# Side-chain changes in a minibinder against holo-[acyl-carrier-protein] synthase

The target is holo-[acyl-carrier-protein] synthase from Pseudomonadota, the enzyme that attaches the phosphopantetheine arm to acyl carrier protein. The site is built mostly from helices and loops, and it mixes hydrophobic side chains with lysines, arginines and other polar residues.

Target sequence: MIYGIGTDLVDIQRIKRMKSLDSFANKILGKLELEEYTCMNNLKAQYLGKQFAAKEAFVKALGTGFRNPIFPSDIEIIRNDLGQPEIVLSESAKSYVEDLGIIKSHVSLADESNHLIAFAVLET

Starting minibinder, 63 residues: QKKFNIPLDLIDIFYFLMKYGGKRQSEWFVAYLAKENGLSDEDEKLLYRQAEKLAEENKDLLQ

The predicted pose of the binder on its target:
């Protein structure tokens, strides 16, 4: 059964204009994401845009937005061997989500030119 | 009244989030910072007001 759905649309140009991109990354990325981010050269803003859009879509599907105990770094977006995005939650976020009866989460990303769209579905 | 020493890189993030998604986005960021620093609810509200003021004062540097 669907608990909720969420979407987010990001204009990458707004992220590219940030003067403190690495500081933003350090505040929104989890450990595994930050490892991936630091190895990038030319796609840092696009990566951050994708990750932030996906995290935002997730909390919209949850219905709460970002708030304690779920901040952006608690929702990691990892790519599997097929390059597909998957959600990995921190222990505190996982406990919160499981207490709501949510058993599975899904995320999908698409991009065109300077725009990113993220879509998330939470299942009970 | 307490005055926070807020680094400019954090003000840049605050400003970006405010422009991106308004008060909803900037509020979680300040809540996150408050949790990181063990701030009270009263100090969190004060931190938000001071960040907002600094972002306005520095908007030419942040754009």
């Amino acid at each position: 059964m669907i608990y909720g759905i969420g979407t987010d649309l990001v204009d990458i140009q707004r992220i590219k204009r940030m003067k403190s991109l690495d500081s933003f990354a350090n505040k929104i990325l989890g450990k595994l994401e930050l490892e991936e981010y630091t190895c990038m050269n030319n796609l840092k803003a696009q990566y951050l845009g994708k990750q932030f859009a996906a995290k935002e879509a997730f909390v919209k599907a949850l219905g709460t937005g970002f708030r304690n105990p779920i901040f952006p770094s608690d929702i990691e977006i990892i790519r599997n061997d097929l390059g597909q995005p998957e959600i990995v939650l921190s222990e505190s976020a996982k406990s919160y989500v499981e207490d709501l009866g949510i058993i599975k989460s899904h995320v999908s990303l698409a991009d065109e030119s300077n725009h990113l769209i993220a879509f998330a579905v939470l299942e009970t | 009244q307490k005055k926070f020493n807020i680094p400019l890189d954090l003000i840049d993030i605050f400003y970006f989030l405010m422009k991106y998604g308004g008060k909803r986005q900037s509020e979680w960021f300040v809540a996150y910072l408050a949790k990181e620093n063990g701030l009270s609810d009263e100090d969190e509200k004060l931190l938000y007001r001071q960040a907002e003021k600094l972002a306005e004062e520095n908007k030419d540097l942040l754009q």

All structures and binding effects described here are computed, not measured. Each design applies its changes to the running best, initially the starting minibinder, and every change is to a binder residue.

## 1. D12L/F16L

With D12L/F16L, predicted binding is greatly reduced. In helix 1, binder D12 hydrogen-bonds to target S20 and the backbone of target K19 and S20, while binder F16 lies against target R14, I15, M18 and F24. Leucine can supply neither those hydrogen bonds nor the broad ring. The variant cannot be placed reliably on the target, and either change could be responsible.

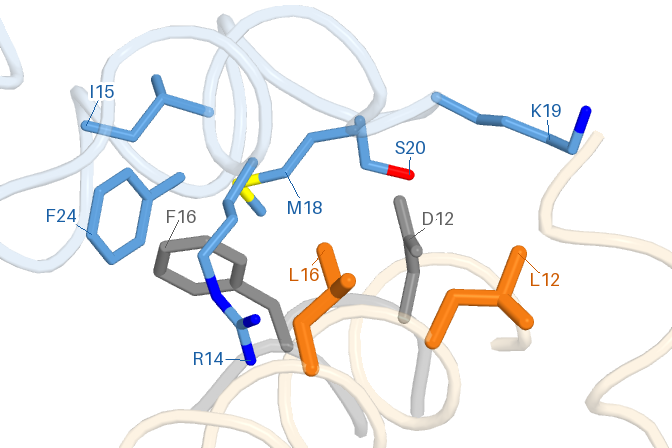
D12L/F16L laid onto the earlier pose near target R14, I15, M18, K19, S20 and F24, with old side chains gray, new ones orange and target residues blue. In every panel, a dashed line is a polar contact in that particular model; the text follows the consensus of the predictions, so the two can differ.

## 2. D12A/A31E

D12A/A31E is a far poorer predicted binder, with no dependable binding mode. Alanine removes the hydrogen-bonding group of binder D12, while glutamate puts a charge where binder A31 meets the ring of target F71. Both are plausible costs, and this design does not separate them.

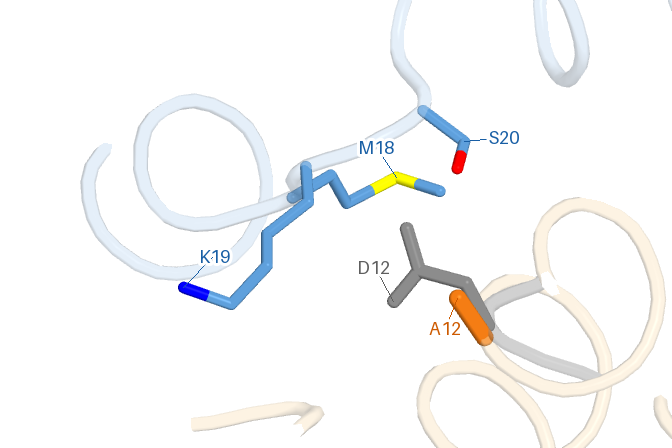
D12A laid onto the earlier pose, beside target M18, K19 and S20.

## 3. Q25N/A31N

Q25N/A31N decreases predicted affinity. Binder N25 keeps the hydrogen bond that glutamine makes to target E56. Binder N31, however, only grazes target N68 and F71, whereas alanine sits against that ring, and binder K35 loses its hydrogen bond to target N68. I suspect position 31, although the changes come together.

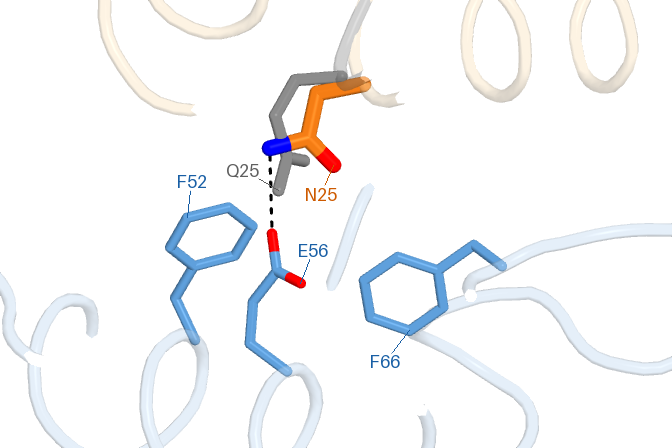
Q25N with target F52, E56 and F66.

## 4. Y20F/F29P

Under Y20F/F29P the modelled interface deteriorates sharply, leaving the binder's placement uncertain. Binder Y20 contacts target V10 and F52 and hydrogen-bonds to target D8, a bond phenylalanine cannot make. Binder F29 rests against target K27, and proline there probably distorts helix 2 as well as removing the ring.

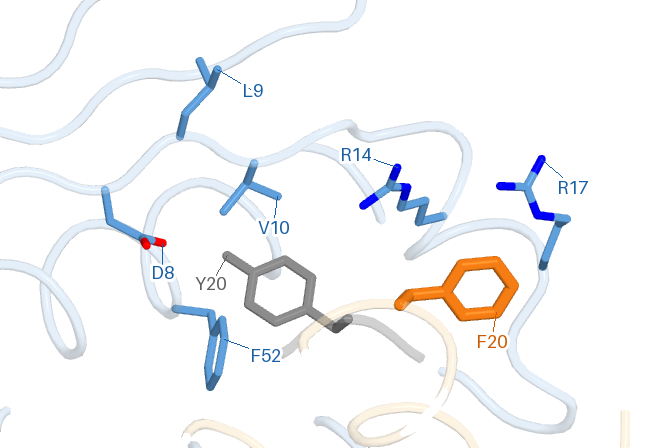
Y20F among target D8, V10, R14 and F52.

## 5. L17S/K19N

L17S/K19N greatly reduces predicted binding. Serine gives up binder L17's hydrophobic contact with target F52. Binder K19 has a backbone hydrogen bond with target R14, which the asparagine only brushes. Binder D12 also lets go of target S20, and new contacts, such as binder I13 with target K27, apparently do not compensate.

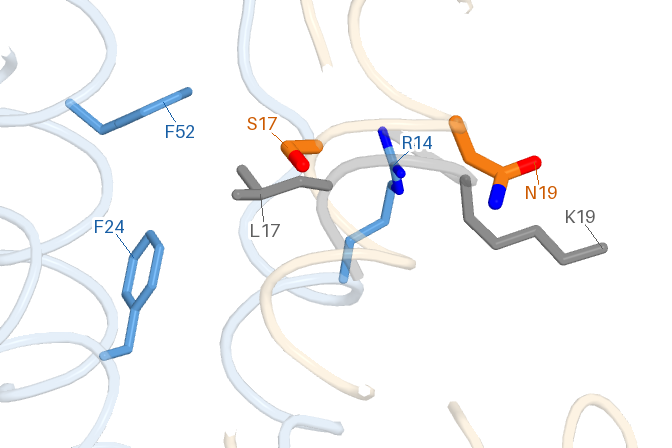
L17S/K19N with target R14, F24 and F52.

## 6. L62F

L62F improves predicted binding and becomes the running best. In helix 3, binder L62 only skims target K19, and the phenylalanine has no persistent target contact in this model. The contacts therefore do not explain the gain.

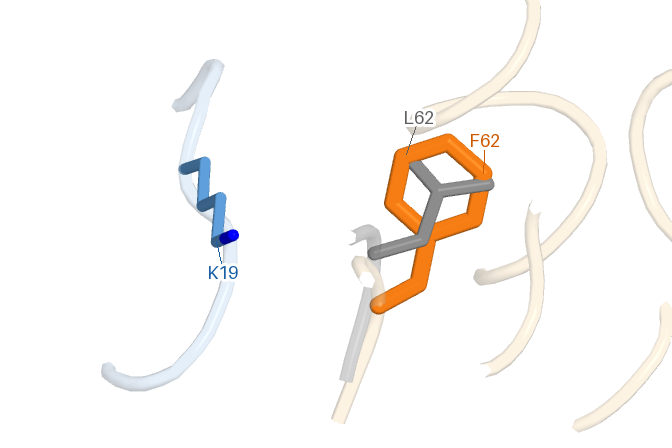
L62F with target K19.

## 7. F16Y/R24E

With F16Y/R24E, predicted affinity decreases steeply, and no reliable complex emerges. Tyrosine adds a hydroxyl to binder F16, near target I15, M18 and F24. Binder R24 forms a salt bridge with target E56, despite lying close to the positive target K60. Glutamate might suit that lysine but should repel target E56, a likely contributor to the loss.

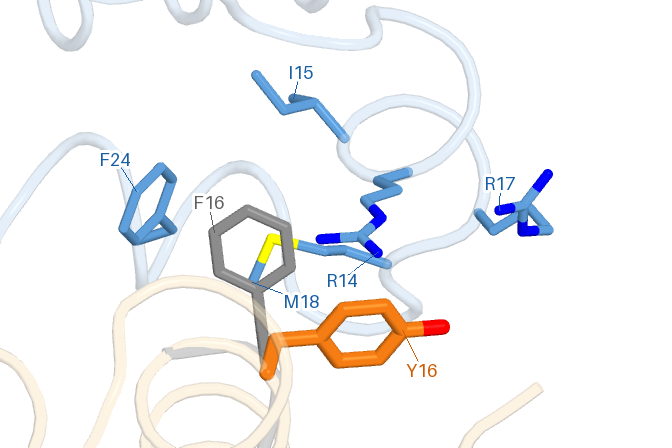
F16Y laid onto the earlier pose, among target R14, I15, R17, M18 and F24.

## 8. F16Q/Y20M

F16Q/Y20M is a better predicted binder, and both changes join L62F in the running best. Binder Q16 gives up the ring's contacts with target I15 and F24, but stays against target R14 and M18 and adds a hydrogen bond to that arginine. Binder M20 loses tyrosine's bond to target D8, keeps target V10 and F52, and reaches target R14 and I15.

Nearby, binder D12 trades target S20 for packing against target M18 and K19, and binder K19 settles against target R14. The changes may be complementary, with flexible methionine covering hydrophobic surface that glutamine vacates, but neither can take the credit alone.

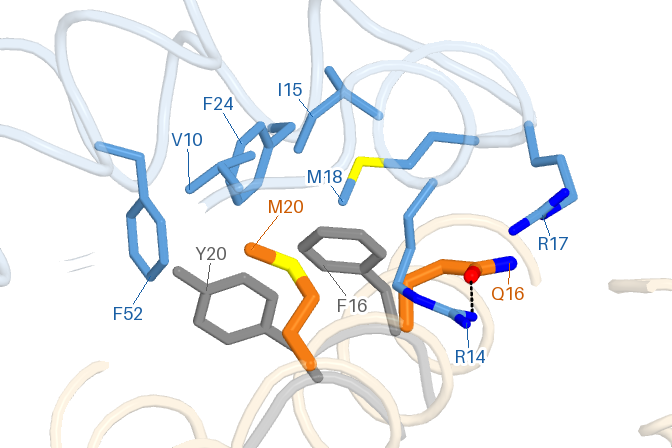
F16Q/Y20M with target V10, R14, I15, M18, F24 and F52.

## 9. L8E/Y32M

L8E/Y32M makes the modelled interface deteriorate badly. Neither side chain at binder position 8 holds a target contact, and binder M32 meets target K27 and F71 as tyrosine does. Packing shifts elsewhere: binder L17 and Q25 gain some, while binder Q16 loses it with target R14 and binder M20 with target V10. Methionine may replace the ring poorly, or glutamate may unsettle helix 1; the contacts give no clear answer.

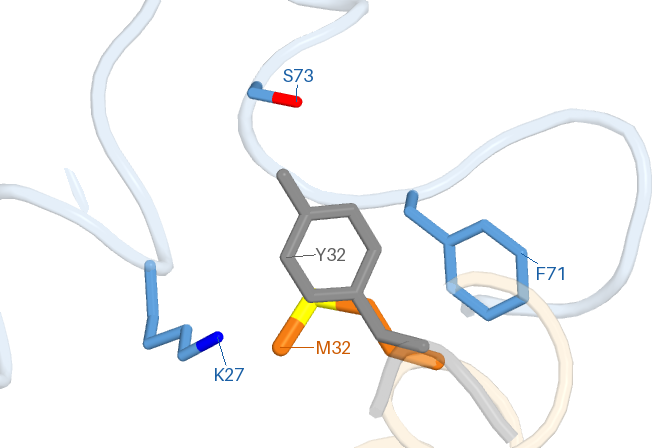
Y32M with target K27, F71 and S73.

## 10. F62G

After F62G, predicted binding is strongly reduced. In the running best, binder F62 now leans on target K19. Glycine loses that contact, and the hydrogen bond from binder Q16 to target R14 also disappears, along with some packing by binder D12 and E36. A large side chain here may help brace the binder, whereas glycine tends to loosen a helix.

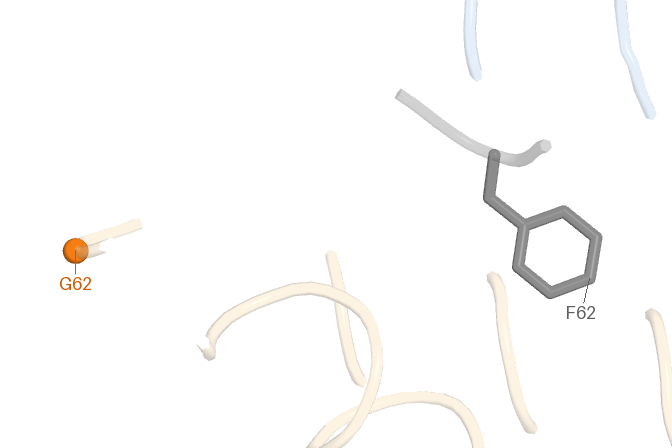
F62G with the old binder laid onto the new pose and no target residue close enough to draw.

## 11. A31E

A31E gives a much poorer predicted binder that cannot be positioned with confidence. Binder A31 fits against target F71, where a longer, charged side chain is probably hard to accommodate. This change could thus account for design 2, though it does not show that D12A is harmless.

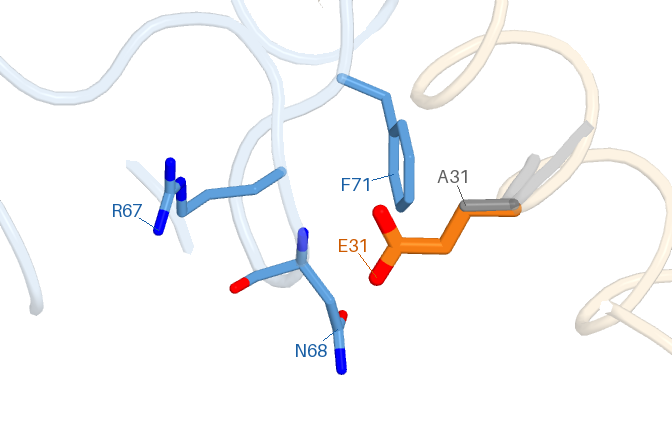
A31E laid onto the earlier pose, near target R67, N68 and F71.

## 12. D9L/E36K

For D9L/E36K, predicted affinity decreases greatly, and the binding geometry is unresolved. Leucine cannot reproduce binder D9's hydrogen bond to target S23. Binder E36 forms a salt bridge with target K27, so lysine would turn attraction into repulsion. Either change could be costly.

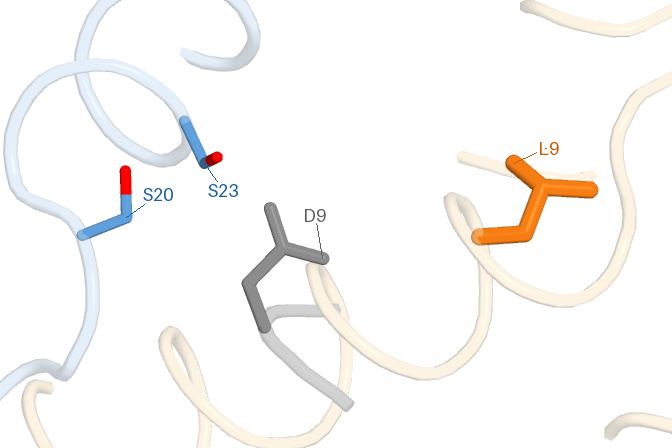
D9L laid onto the earlier pose, beside target S20 and S23.

## 13. E36Y

E36Y sharply reduces predicted binding and leaves no trustworthy placement. Binder E36 both lies along target K27 and pairs with its charge. Tyrosine offers surface but no negative charge, which suggests that the salt bridge matters, although the added bulk may also interfere.

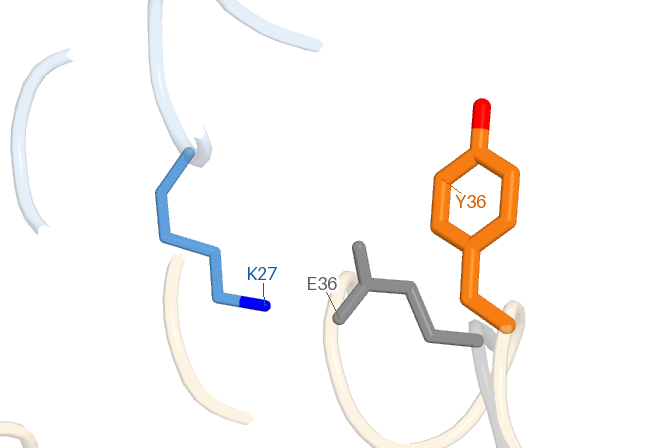
E36Y laid onto the earlier pose, next to target K27.

## 14. L17K/L33Y

With L17K/L33Y, the modelled interface deteriorates severely, and the new contacts cannot be read reliably. Binder L17 touches target F52, and binder L33 touches target K27. Lysine would bring charge into a hydrophobic contact, while tyrosine may crowd its surroundings.

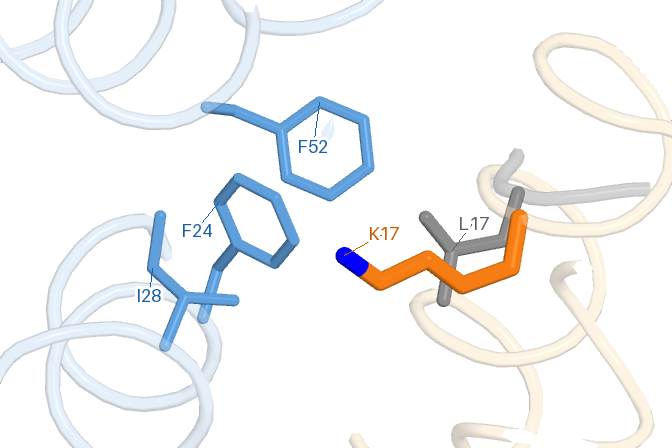
L17K laid onto the earlier pose, near target F24, I28 and F52.

## 15. D9E

D9E is a far poorer predicted binder, with no well-defined complex. Binder D9 sits against target S23 and hydrogen-bonds to it. Glutamate keeps the charge and adds only a methylene, so the position appears to depend on aspartate's shorter reach.

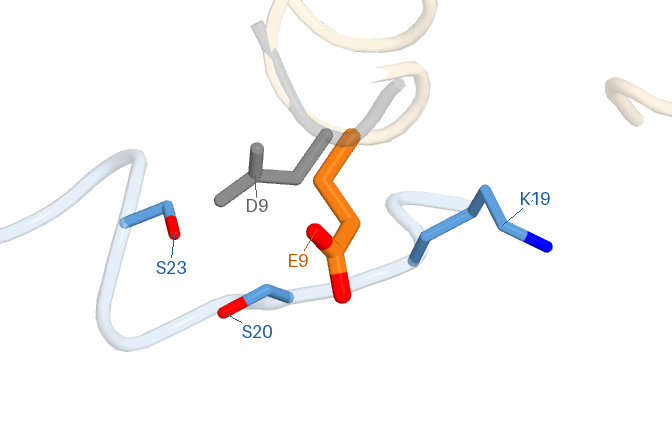
D9E laid onto the earlier pose, with target K19, S20 and S23.

## 16. Q16I

Q16I decreases predicted affinity. Binder I16 still contacts target R14 and M18 but lacks glutamine's hydrogen bond to the arginine. Packing also lapses between binder D12 and target M18, and between binder K19 and target R14. Alongside binder M20, the amide seems more useful than a branched hydrophobic group.

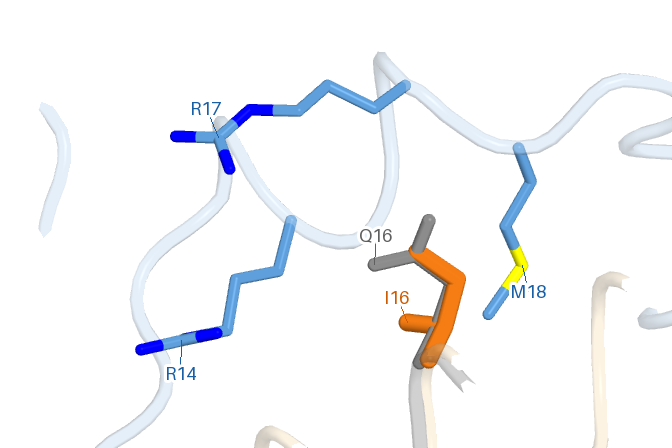
Q16I with target R14, R17 and M18.

## The best design and what the target wants

The best overall is design 8, which carries F16Q/Y20M/L62F. It is a far better predicted binder than the start, and its interface is modelled with confidence.

Final sequence: QKKFNIPLDLIDIFYQLMKMGGKRQSEWFVAYLAKENGLSDEDEKLLYRQAEKLAEENKDLFQ

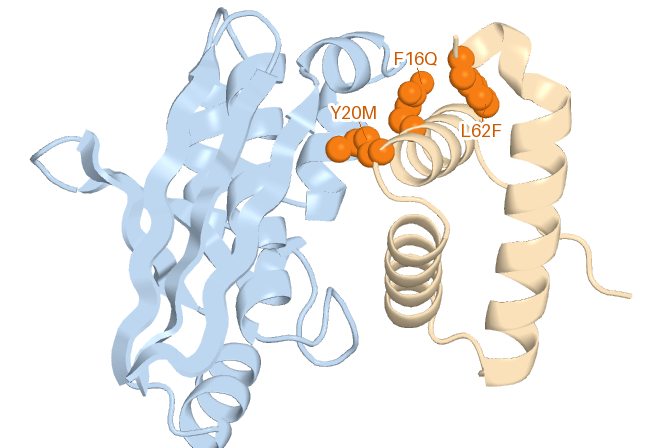
The whole final complex, with the target pale blue, the binder pale orange and the F16Q/Y20M/L62F side chains as orange spheres.

On binder helix 1, the predictions favor hydrophobic I13, L17 and M20 over the patch formed by target V10, I15, F24 and F52. Beside them they favor well-matched polar groups: binder D9 at target S23, binder D12 at the backbone of target K19, and binder Q16 at target R14.

On helix 2, they favor binder R24 and Q25 facing target E56, and acidic binder E36 facing target K27. Small binder A31 and aromatic Y32 meet target F71, while binder W28 covers target F52, F66 and P72. In helix 3, they prefer phenylalanine at binder position 62 to leucine or glycine.

The evidence is most direct at binder positions 9, 16, 31, 36 and 62, each changed alone; the rest depends on paired changes or modelled contacts. The predictions argue against lengthening binder D9, swapping Q16's amide for a branched hydrocarbon, putting a larger charged residue at A31, giving up E36's negative charge, or stripping F62 of its side chain.